A protein surface that mixes exposed hydrophobic side chains with an open stretch of backbone poses a double problem: a binder has to cover the greasy parts closely without stranding polar groups that were bonded to water. The site considered here, on the ribonuclease VapC, was such a surface, and its partner was a 79-residue minibinder.

Target sequence: MPVVDASVVIDWVAPGVSATAPAVKFFDRLARASLEIAGPRLLLEEVSNALLSGVRRRRWSGAAADASHVLLLSLPVRLAADHRDLDRAWELARRYDNHPIYDMIYVALAERTATELVTADEALRRRLTHVDWIVGPDQAAI

Starting binder: RSLLVFVQRELINTGDAGDDGAENVKKLANELLDAGILDTFSKDDMEKLYLIIGHVIGTEDEQNRKDFENFKRRYKERQ

Modelled complex:
Amino acid sequence: MPVVDASVVIDWVAPGVSATAPAVKFFDRLARASLEIAGPRLLLEEVSNALLSGVRRRRWSGAAADASHVLLLSLPVRLAADHRDLDRAWELARRYDNHPIYDMIYVALAERTATELVTADEALRRRLTHVDWIVGPDQAAI
Amino acid sequence: RSLLVFVQRELINTGDAGDDGAENVKKLANELLDAGILDTFSKDDMEKLYLIIGHVIGTEDEQNRKDFENFKRRYKERQ
Repeated sequence: MPVVDASVVIDWVAPGVSATAPAVKFFDRLARASLEIAGPRLLLEEVSNALLSGVRRRRWSGAAADASHVLLLSLPVRLAADHRDLDRAWELARRYDNHPIYDMIYVALAERTATELVTADEALRRRLTHVDWIVGPDQAAI
Repeated sequence: RSLLVFVQRELINTGDAGDDGAENVKKLANELLDAGILDTFSKDDMEKLYLIIGHVIGTEDEQNRKDFENFKRRYKERQ
């Protein structure tokens, strides 16, 4: 059960994302394998905020964002709420040049649950390039 | 496969694909109903699908609201 971040999930639910996008292809593989996904509770808030940002920037209509939000809440996501993940995320953020805590909560969750973190965020992957279980959606084991 | 998520994405993309989005979504929704594809969905899944269709059609418009209510009625009668 891989951990995914908001960069992957936004490509699943946002309007106009190409069927050939790596995150969409990854979702198709998960669906065919009947696999569930995991994330911290903040995942839904981050994706929701990205949907609203798209409305403000006129990338999609408010109506499309409303529909995308319904789709988001229907995804088979297991949400984690464990204080250990914030504590570990703090240590990771300090180690990696005070990197924003939100990204490190995803890393901490994947570490604690011994699974891959799948992220479309190339900057995060470059910063943590030595961590072999932080992968792009095209590189996920599934 | 996850047919519900695929259908939801197609409705959203169709609704956001230009000025004719609402009419194209009505057409797609009725085609899915007529093809029996929606018969495979649970009651809870259909309620989520109704929310998506309502949003992308824009039921603040009177005609869109009537068309949406007719679609829901036709689905229920088919069950």

All structures and outcomes below were computed, and none was checked by experiment. In the starting model, the binder's first helix lay against target residues including Pro15, Phe27 and Leu71, while its third helix covered the target's Asp66, Ala67 and Val70. Each step was compared with the baseline, meaning the best design up to that point.

The first step was N13Q, in the binder's first helix, where Asn13 hydrogen-bonded to the backbone of target Gly16. The substitution was predicted to be strongly favorable for binding and entered the baseline. Gln13 bonded to the backbone of target Ala14, Gly16 and Val17 and rested against Pro15, so the extra methylene probably brought the amide within better reach of this loop. Elsewhere, binder Val5 and Phe6 gained contacts, while binder Asp16 and Lys48 lost some.

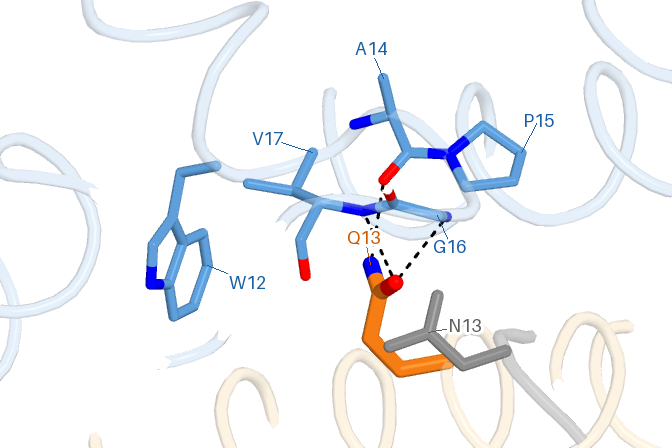
N13Q, with the old side chain in gray, the new one in orange, and target residues Trp12 and Ala14 through Val17 in blue. Dashes in these pictures mark polar contacts in a single prediction; the description keeps to bonds found in a majority of the models.

The next step combined R1H, F6I and I12M. Binder Arg1 grazed target Glu36, Phe6 lay against the target's Trp12, Asp28 and Ala31, and Ile12 against its Pro15, Ala67 and Leu71. The predicted effect was strongly unfavorable, and the baseline was kept. The variant could not be placed reliably on the target, so there were no new contacts to interpret, and no single substitution could be blamed.

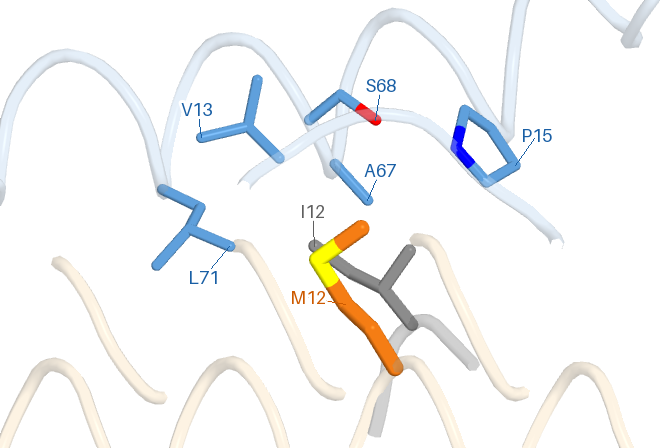
I12M beside target Pro15, Ala67 and Leu71.

F6M, Q8L and R9K also came together. Alongside the contacts of binder Phe6, Gln8 touched target Leu71 and hydrogen-bonded to Ser74, while binder Arg9 bonded to the backbone of target Trp12 and lay against Trp12, Val24 and Leu71. With these substitutions, the complex was predicted to be much less stable, and they were dropped. Met6 retained only target Ala31, Leu8 hardly reached the target, and Lys9 kept the backbone bond but lost target Val24. Binder Gln13 also lost its bond to target Ala14. The cost may have been spread across this thinner interface.

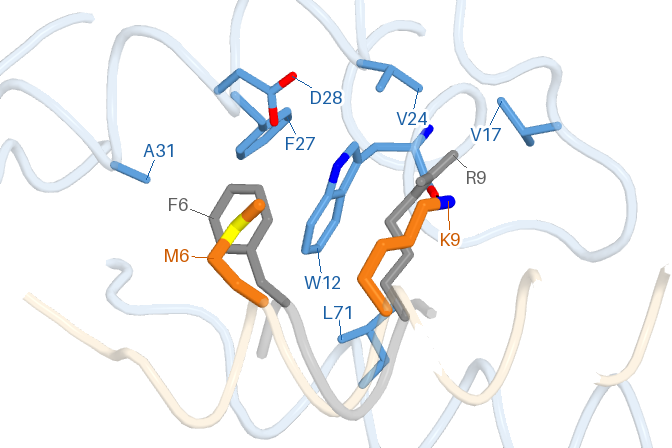
R9K and F6M near target Trp12, Val24, Ala31 and Leu71.

R1Y replaced the binder's N-terminal arginine, which only brushed target Glu36. Here predicted binding got worse, so Arg1 stayed. Tyr1 reached target Phe27 and Pro76, but binder Val5 came away from target Leu71 and Leu75, and binder Phe6 from target Asp28. Accommodating the rigid ring may have disturbed more packing than it added.

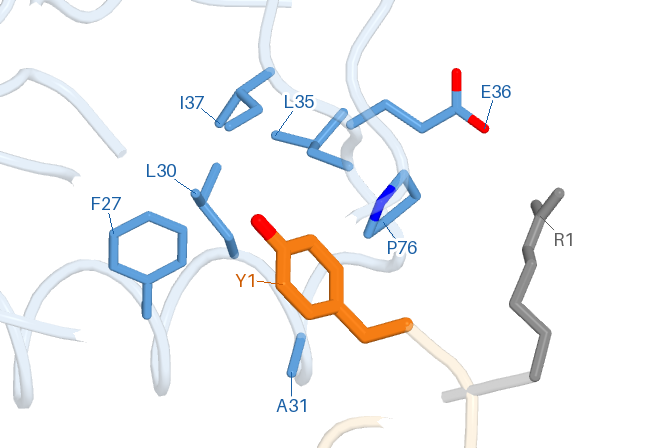
R1Y near target Phe27, Glu36 and Pro76, with the old binder overlaid on the new pose.

In the binder's third helix, K48H changed a lysine that made only glancing contact with target Val70 and Ser74. It was predicted to be strongly unfavorable for binding and was not adopted. His48 settled against target Val70 with no contact lost elsewhere, so the contacts did not explain the result.

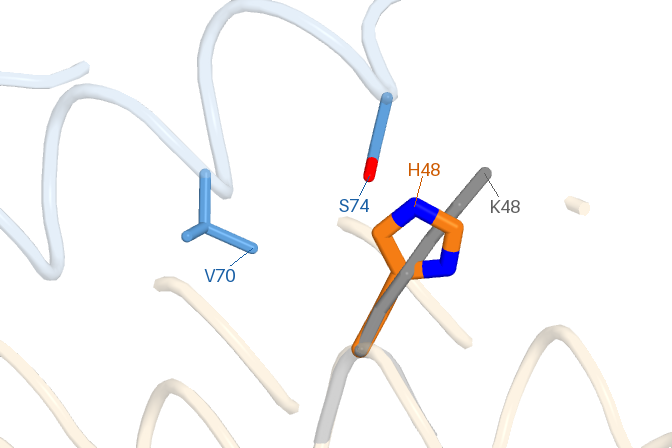
K48H beside target Val70 and Ser74.

D16M altered a binder aspartate that touched target Pro15 and hydrogen-bonded to the backbone of Gly16. Its computed effect was about neutral, leaving the baseline unchanged. Met16 lay against both of those residues without the hydrogen bond, and binder Arg9 lost touch with target Val24. The added nonpolar contact may have roughly balanced the losses.

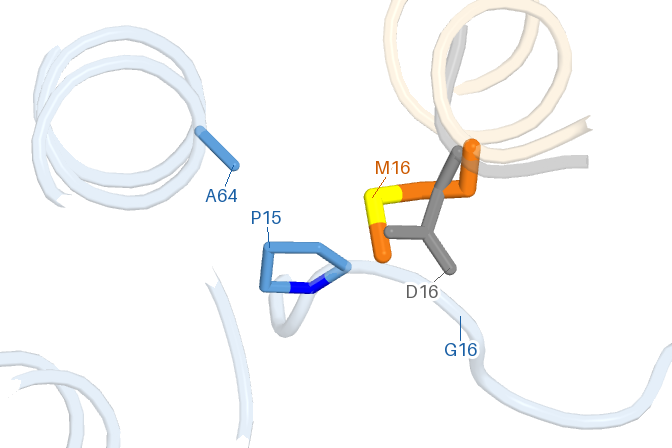
D16M with target Pro15, Gly16 and Ala64.

H55R came next, at a binder histidine resting on target Asp66 and Ala67. With arginine there, the complex was expected to be about as stable as before, and His55 was retained. Arg55 formed a salt bridge with target Asp66 and touched Ala63 in place of Ala67. Surface salt bridges often return little more than it costs to pull their charges from water, which may have applied here.

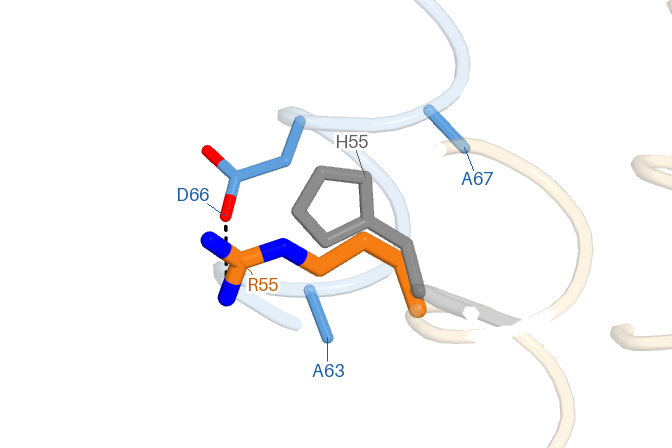
H55R with target Ala63, Asp66 and Ala67.

I52V shortened a binder side chain that contacted target Ala67 and Val70. Predicted binding got better, and Val52 joined Gln13 in the baseline. The valine touched only target Val70. A smaller branched residue might have let the helices sit together more comfortably, although the contacts alone did not account for the gain.

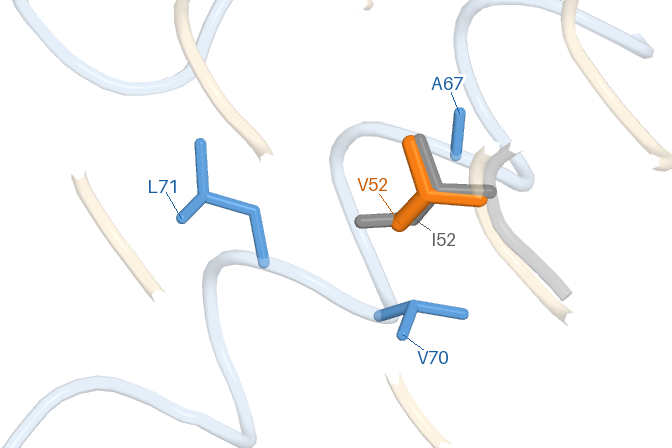
I52V facing target Ala67, Val70 and Leu71.

F6W enlarged the ring of binder Phe6, which in this baseline touched target Trp12 and Ala31. The substitution was predicted to be roughly neutral for binding and was left out. Trp6 kept those partners and added target Phe27 and Asp28, while binder Arg9 lost target Val24. The broader coverage was perhaps offset by that loss.

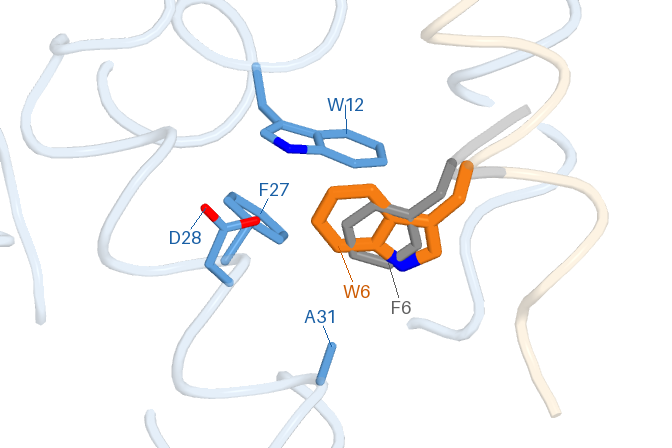
F6W among target Trp12, Phe27, Asp28 and Ala31.

Q13F put an aromatic ring in place of the binder amide that bonded to the backbone of target Ala14, Gly16 and Val17. The modelled effect on binding was unfavorable, and Gln13 remained. Phe13 lay against target Ala14, Pro15 and Val17, but its side chain could not supply those hydrogen bonds, and binder Asp16 lost its own bond to target Gly16. Taken with the asparagine comparison, this suggested that the loop rewarded both reach and suitable polar groups.

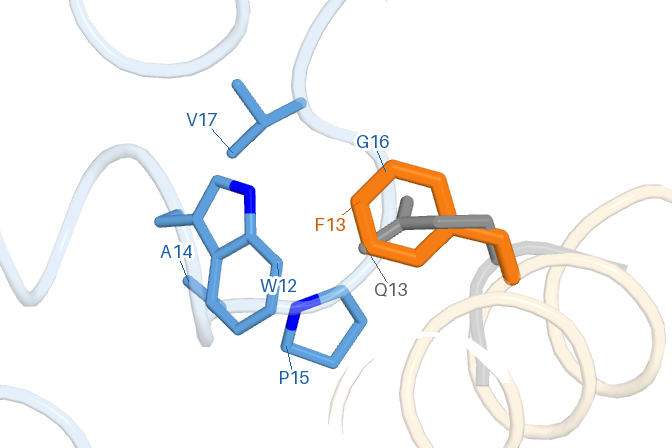
Q13F beside the target loop from Ala14 to Val17.

V56L lengthened a binder residue that just skimmed target Ala67. With leucine in place, the complex was predicted to be about equally stable, so the baseline stood. Leu56 made fuller contact with that alanine, but covering so small a side chain probably offered little.

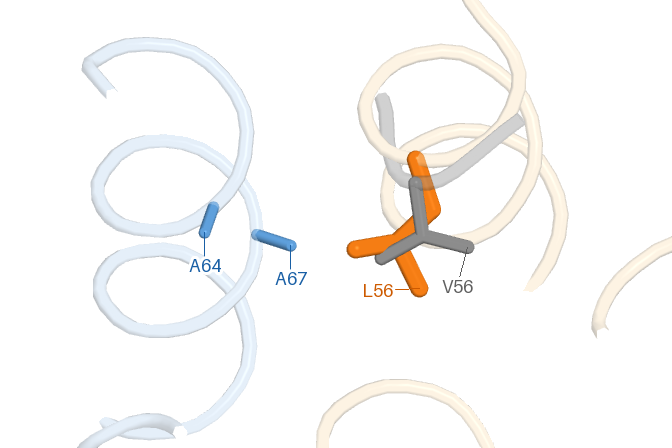
V56L near target Ala64 and Ala67.

I12A reduced binder Ile12, which sat among target Pro15, Ala67 and Leu71, to a methyl side chain. Predicted binding got much worse, and the substitution was rejected. No dependable bound arrangement emerged. Because this change was made alone, it pointed to Ile12 as an anchor, probably filling the hydrophobic space between the target's loop and the adjacent helix.

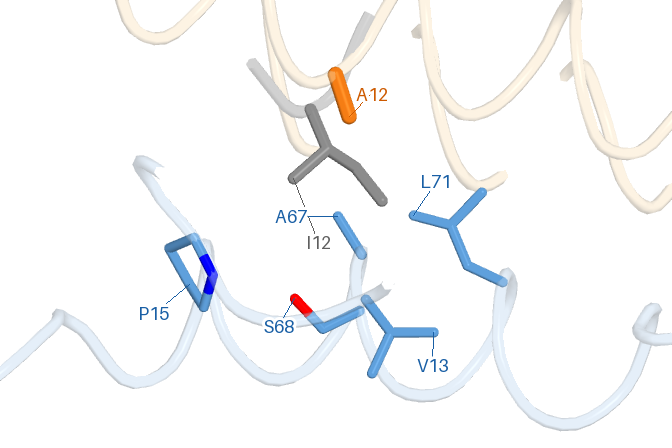
I12A among target Val13, Pro15, Ala67, Ser68 and Leu71.

D16A returned to binder Asp16, still against target Pro15 and bonded to the Gly16 backbone. It was computed to be about neutral for binding and was not taken up at this step. Ala16 kept the proline contact and gave up the hydrogen bond. As with methionine, the bond seemed dispensable, perhaps because water could replace it.

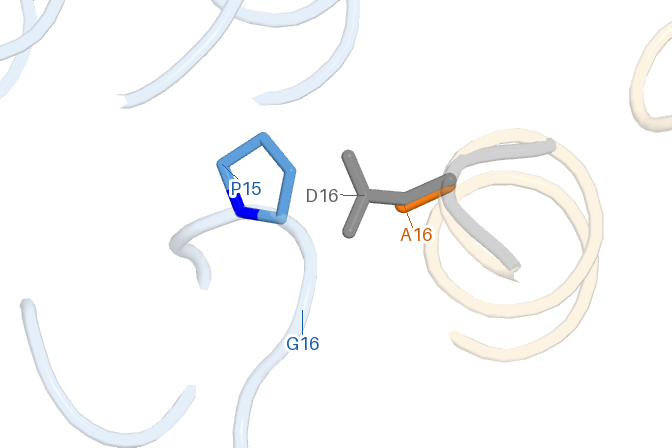
D16A beside target Pro15 and Gly16.

F6Y added a hydroxyl to the binder ring lying on target Trp12 and Ala31. The predicted effect was essentially neutral, and Phe6 stayed. Tyr6 preserved both contacts and hydrogen-bonded to the backbone of target Phe27. Phenylalanine, tryptophan and tyrosine had now fared alike, suggesting that their shared packing mattered more than their differences.

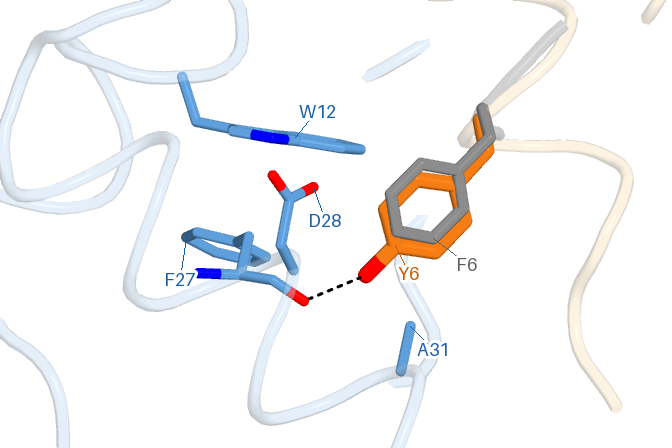
F6Y with target Trp12, Phe27 and Ala31.

Another step combined R1M, S2T and D16A. Binder Arg1 and Ser2 had no persistent contact with the target, while Asp16 met target Pro15 and Gly16 as before. With all three substitutions, the complex was predicted to be more stable, and this variant became the baseline. Met1 nestled among target Trp12, Phe27, Leu30, Ala31 and Pro76, and its backbone hydrogen-bonded to that of target Leu35. Thr2 found no lasting partner, and Ala16 touched target Pro15. Since D16A alone had been neutral, a flexible methionine fitting this hydrophobic patch was a plausible explanation, but R1M was never separated from its companions.

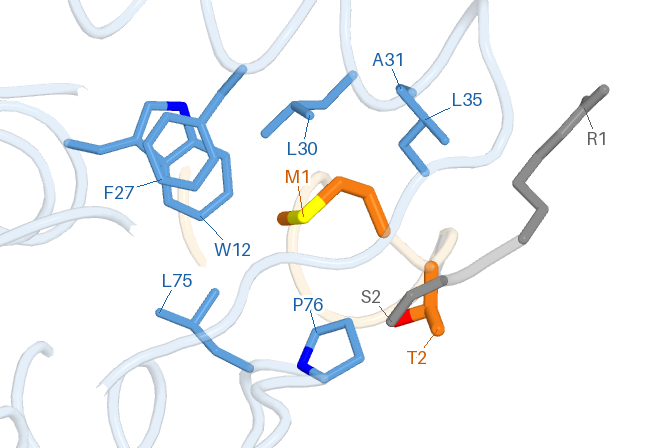
R1M and S2T near target Trp12, Phe27, Leu30, Leu35 and Pro76, with the old binder overlaid on the new pose.

R9K, I12K and L51I were then applied together. Binder Arg9 engaged target Trp12, Val24 and Leu71, binder Ile12 lay among target Pro15, Ala67 and Leu71, and binder Leu51 touched target Val70. Predicted binding got far worse, and the baseline held. The model gave no trustworthy placement for this variant. A charged lysine in the hydrophobic seat of Ile12 was a likely liability, given the alanine result, though the other substitutions could have contributed.

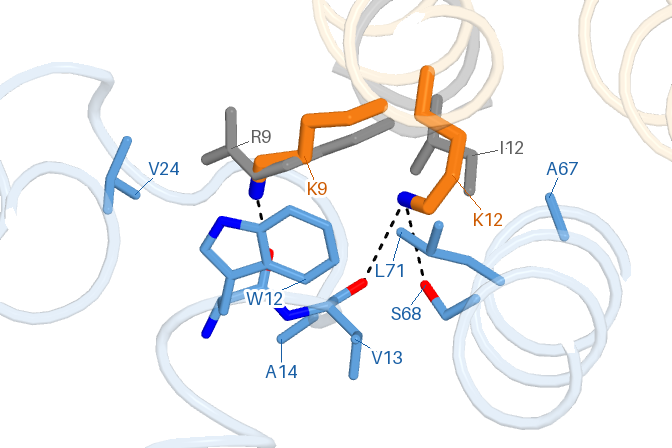
I12K and R9K near target Trp12, Val24, Ala67 and Leu71.

M1Q, F6W and Q13R made up the following step. Binder Met1 occupied the patch around target Phe27, Phe6 touched target Trp12 and Ala31, and Gln13 bonded to the target loop. The combination was predicted to be strongly unfavorable for binding and was discarded. Gln1 merely brushed target Pro76, Trp6 touched only target Asp28, and Arg13 skimmed target Val17 and Ala19 without the backbone bonds. F6W alone had been neutral on an earlier baseline, so suspicion fell on the other two substitutions, whose shares could not be separated.

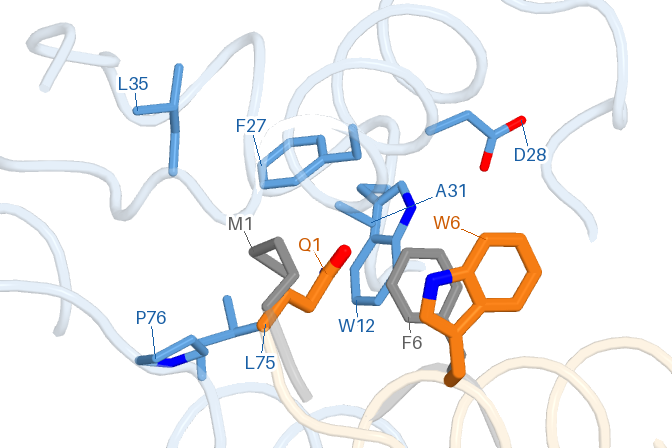
M1Q and F6W near target Trp12, Phe27, Asp28 and Pro76.

K48H was tried again on the current baseline, where binder Lys48 still only grazed target Val70 and Ser74. This time the predicted effect was about neutral, and lysine was kept. His48 again rested on target Val70, so its contacts did not explain the contrast with the earlier large penalty. Either the surrounding sequence or variability in the prediction could have been responsible.

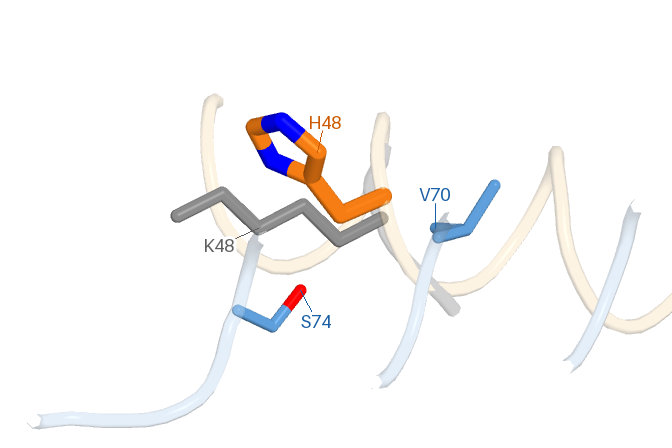
K48H on the updated baseline, with target Val70 and Ser74.

The best design overall carried R1M, S2T, N13Q, D16A and I52V. It was predicted to bind far better than the start, with a confidently modelled interface.

Final binder: MTLLVFVQRELIQTGAAGDDGAENVKKLANELLDAGILDTFSKDDMEKLYLVIGHVIGTEDEQNRKDFENFKRRYKERQ

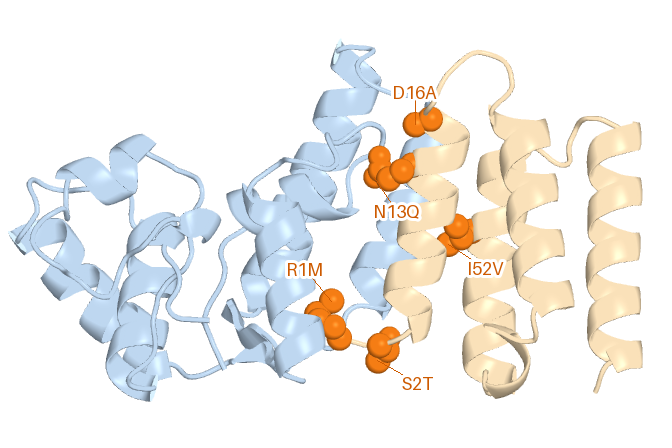
The final complex, with the target in pale blue, the binder in pale orange, and side chains that differ from the start as orange spheres.

Taken together, the predictions favored a binder anchored by its first helix. Position 12 called for a substantial hydrophobic side chain, here isoleucine, between target Pro15, Ala67 and Leu71. Position 13 did best with glutamine, whose amide reached the target backbone from Ala14 to Val17. The favored N-terminus placed methionine in the patch around target Trp12 and Phe27, although its contribution was not isolated. Binder Val5, Gln8 and Arg9 completed this face with packing and, for the latter two, hydrogen bonds, but none was varied alone. Position 6 accepted any of the three aromatic residues tried, and position 16 tolerated aspartate, methionine or alanine.

On the binder's third helix, the predictions preferred valine to isoleucine at position 52, which joined Leu51 against target Val70, and gave no clear reward for a salt bridge at 55 or more bulk at 56. They argued against alanine at 12, asparagine or phenylalanine at 13 and tyrosine at 1, and, less directly, against positive charges at 12 and 13. Histidine at 48 was at best neutral in the predictions, a reminder that an added contact did not reliably make a better design.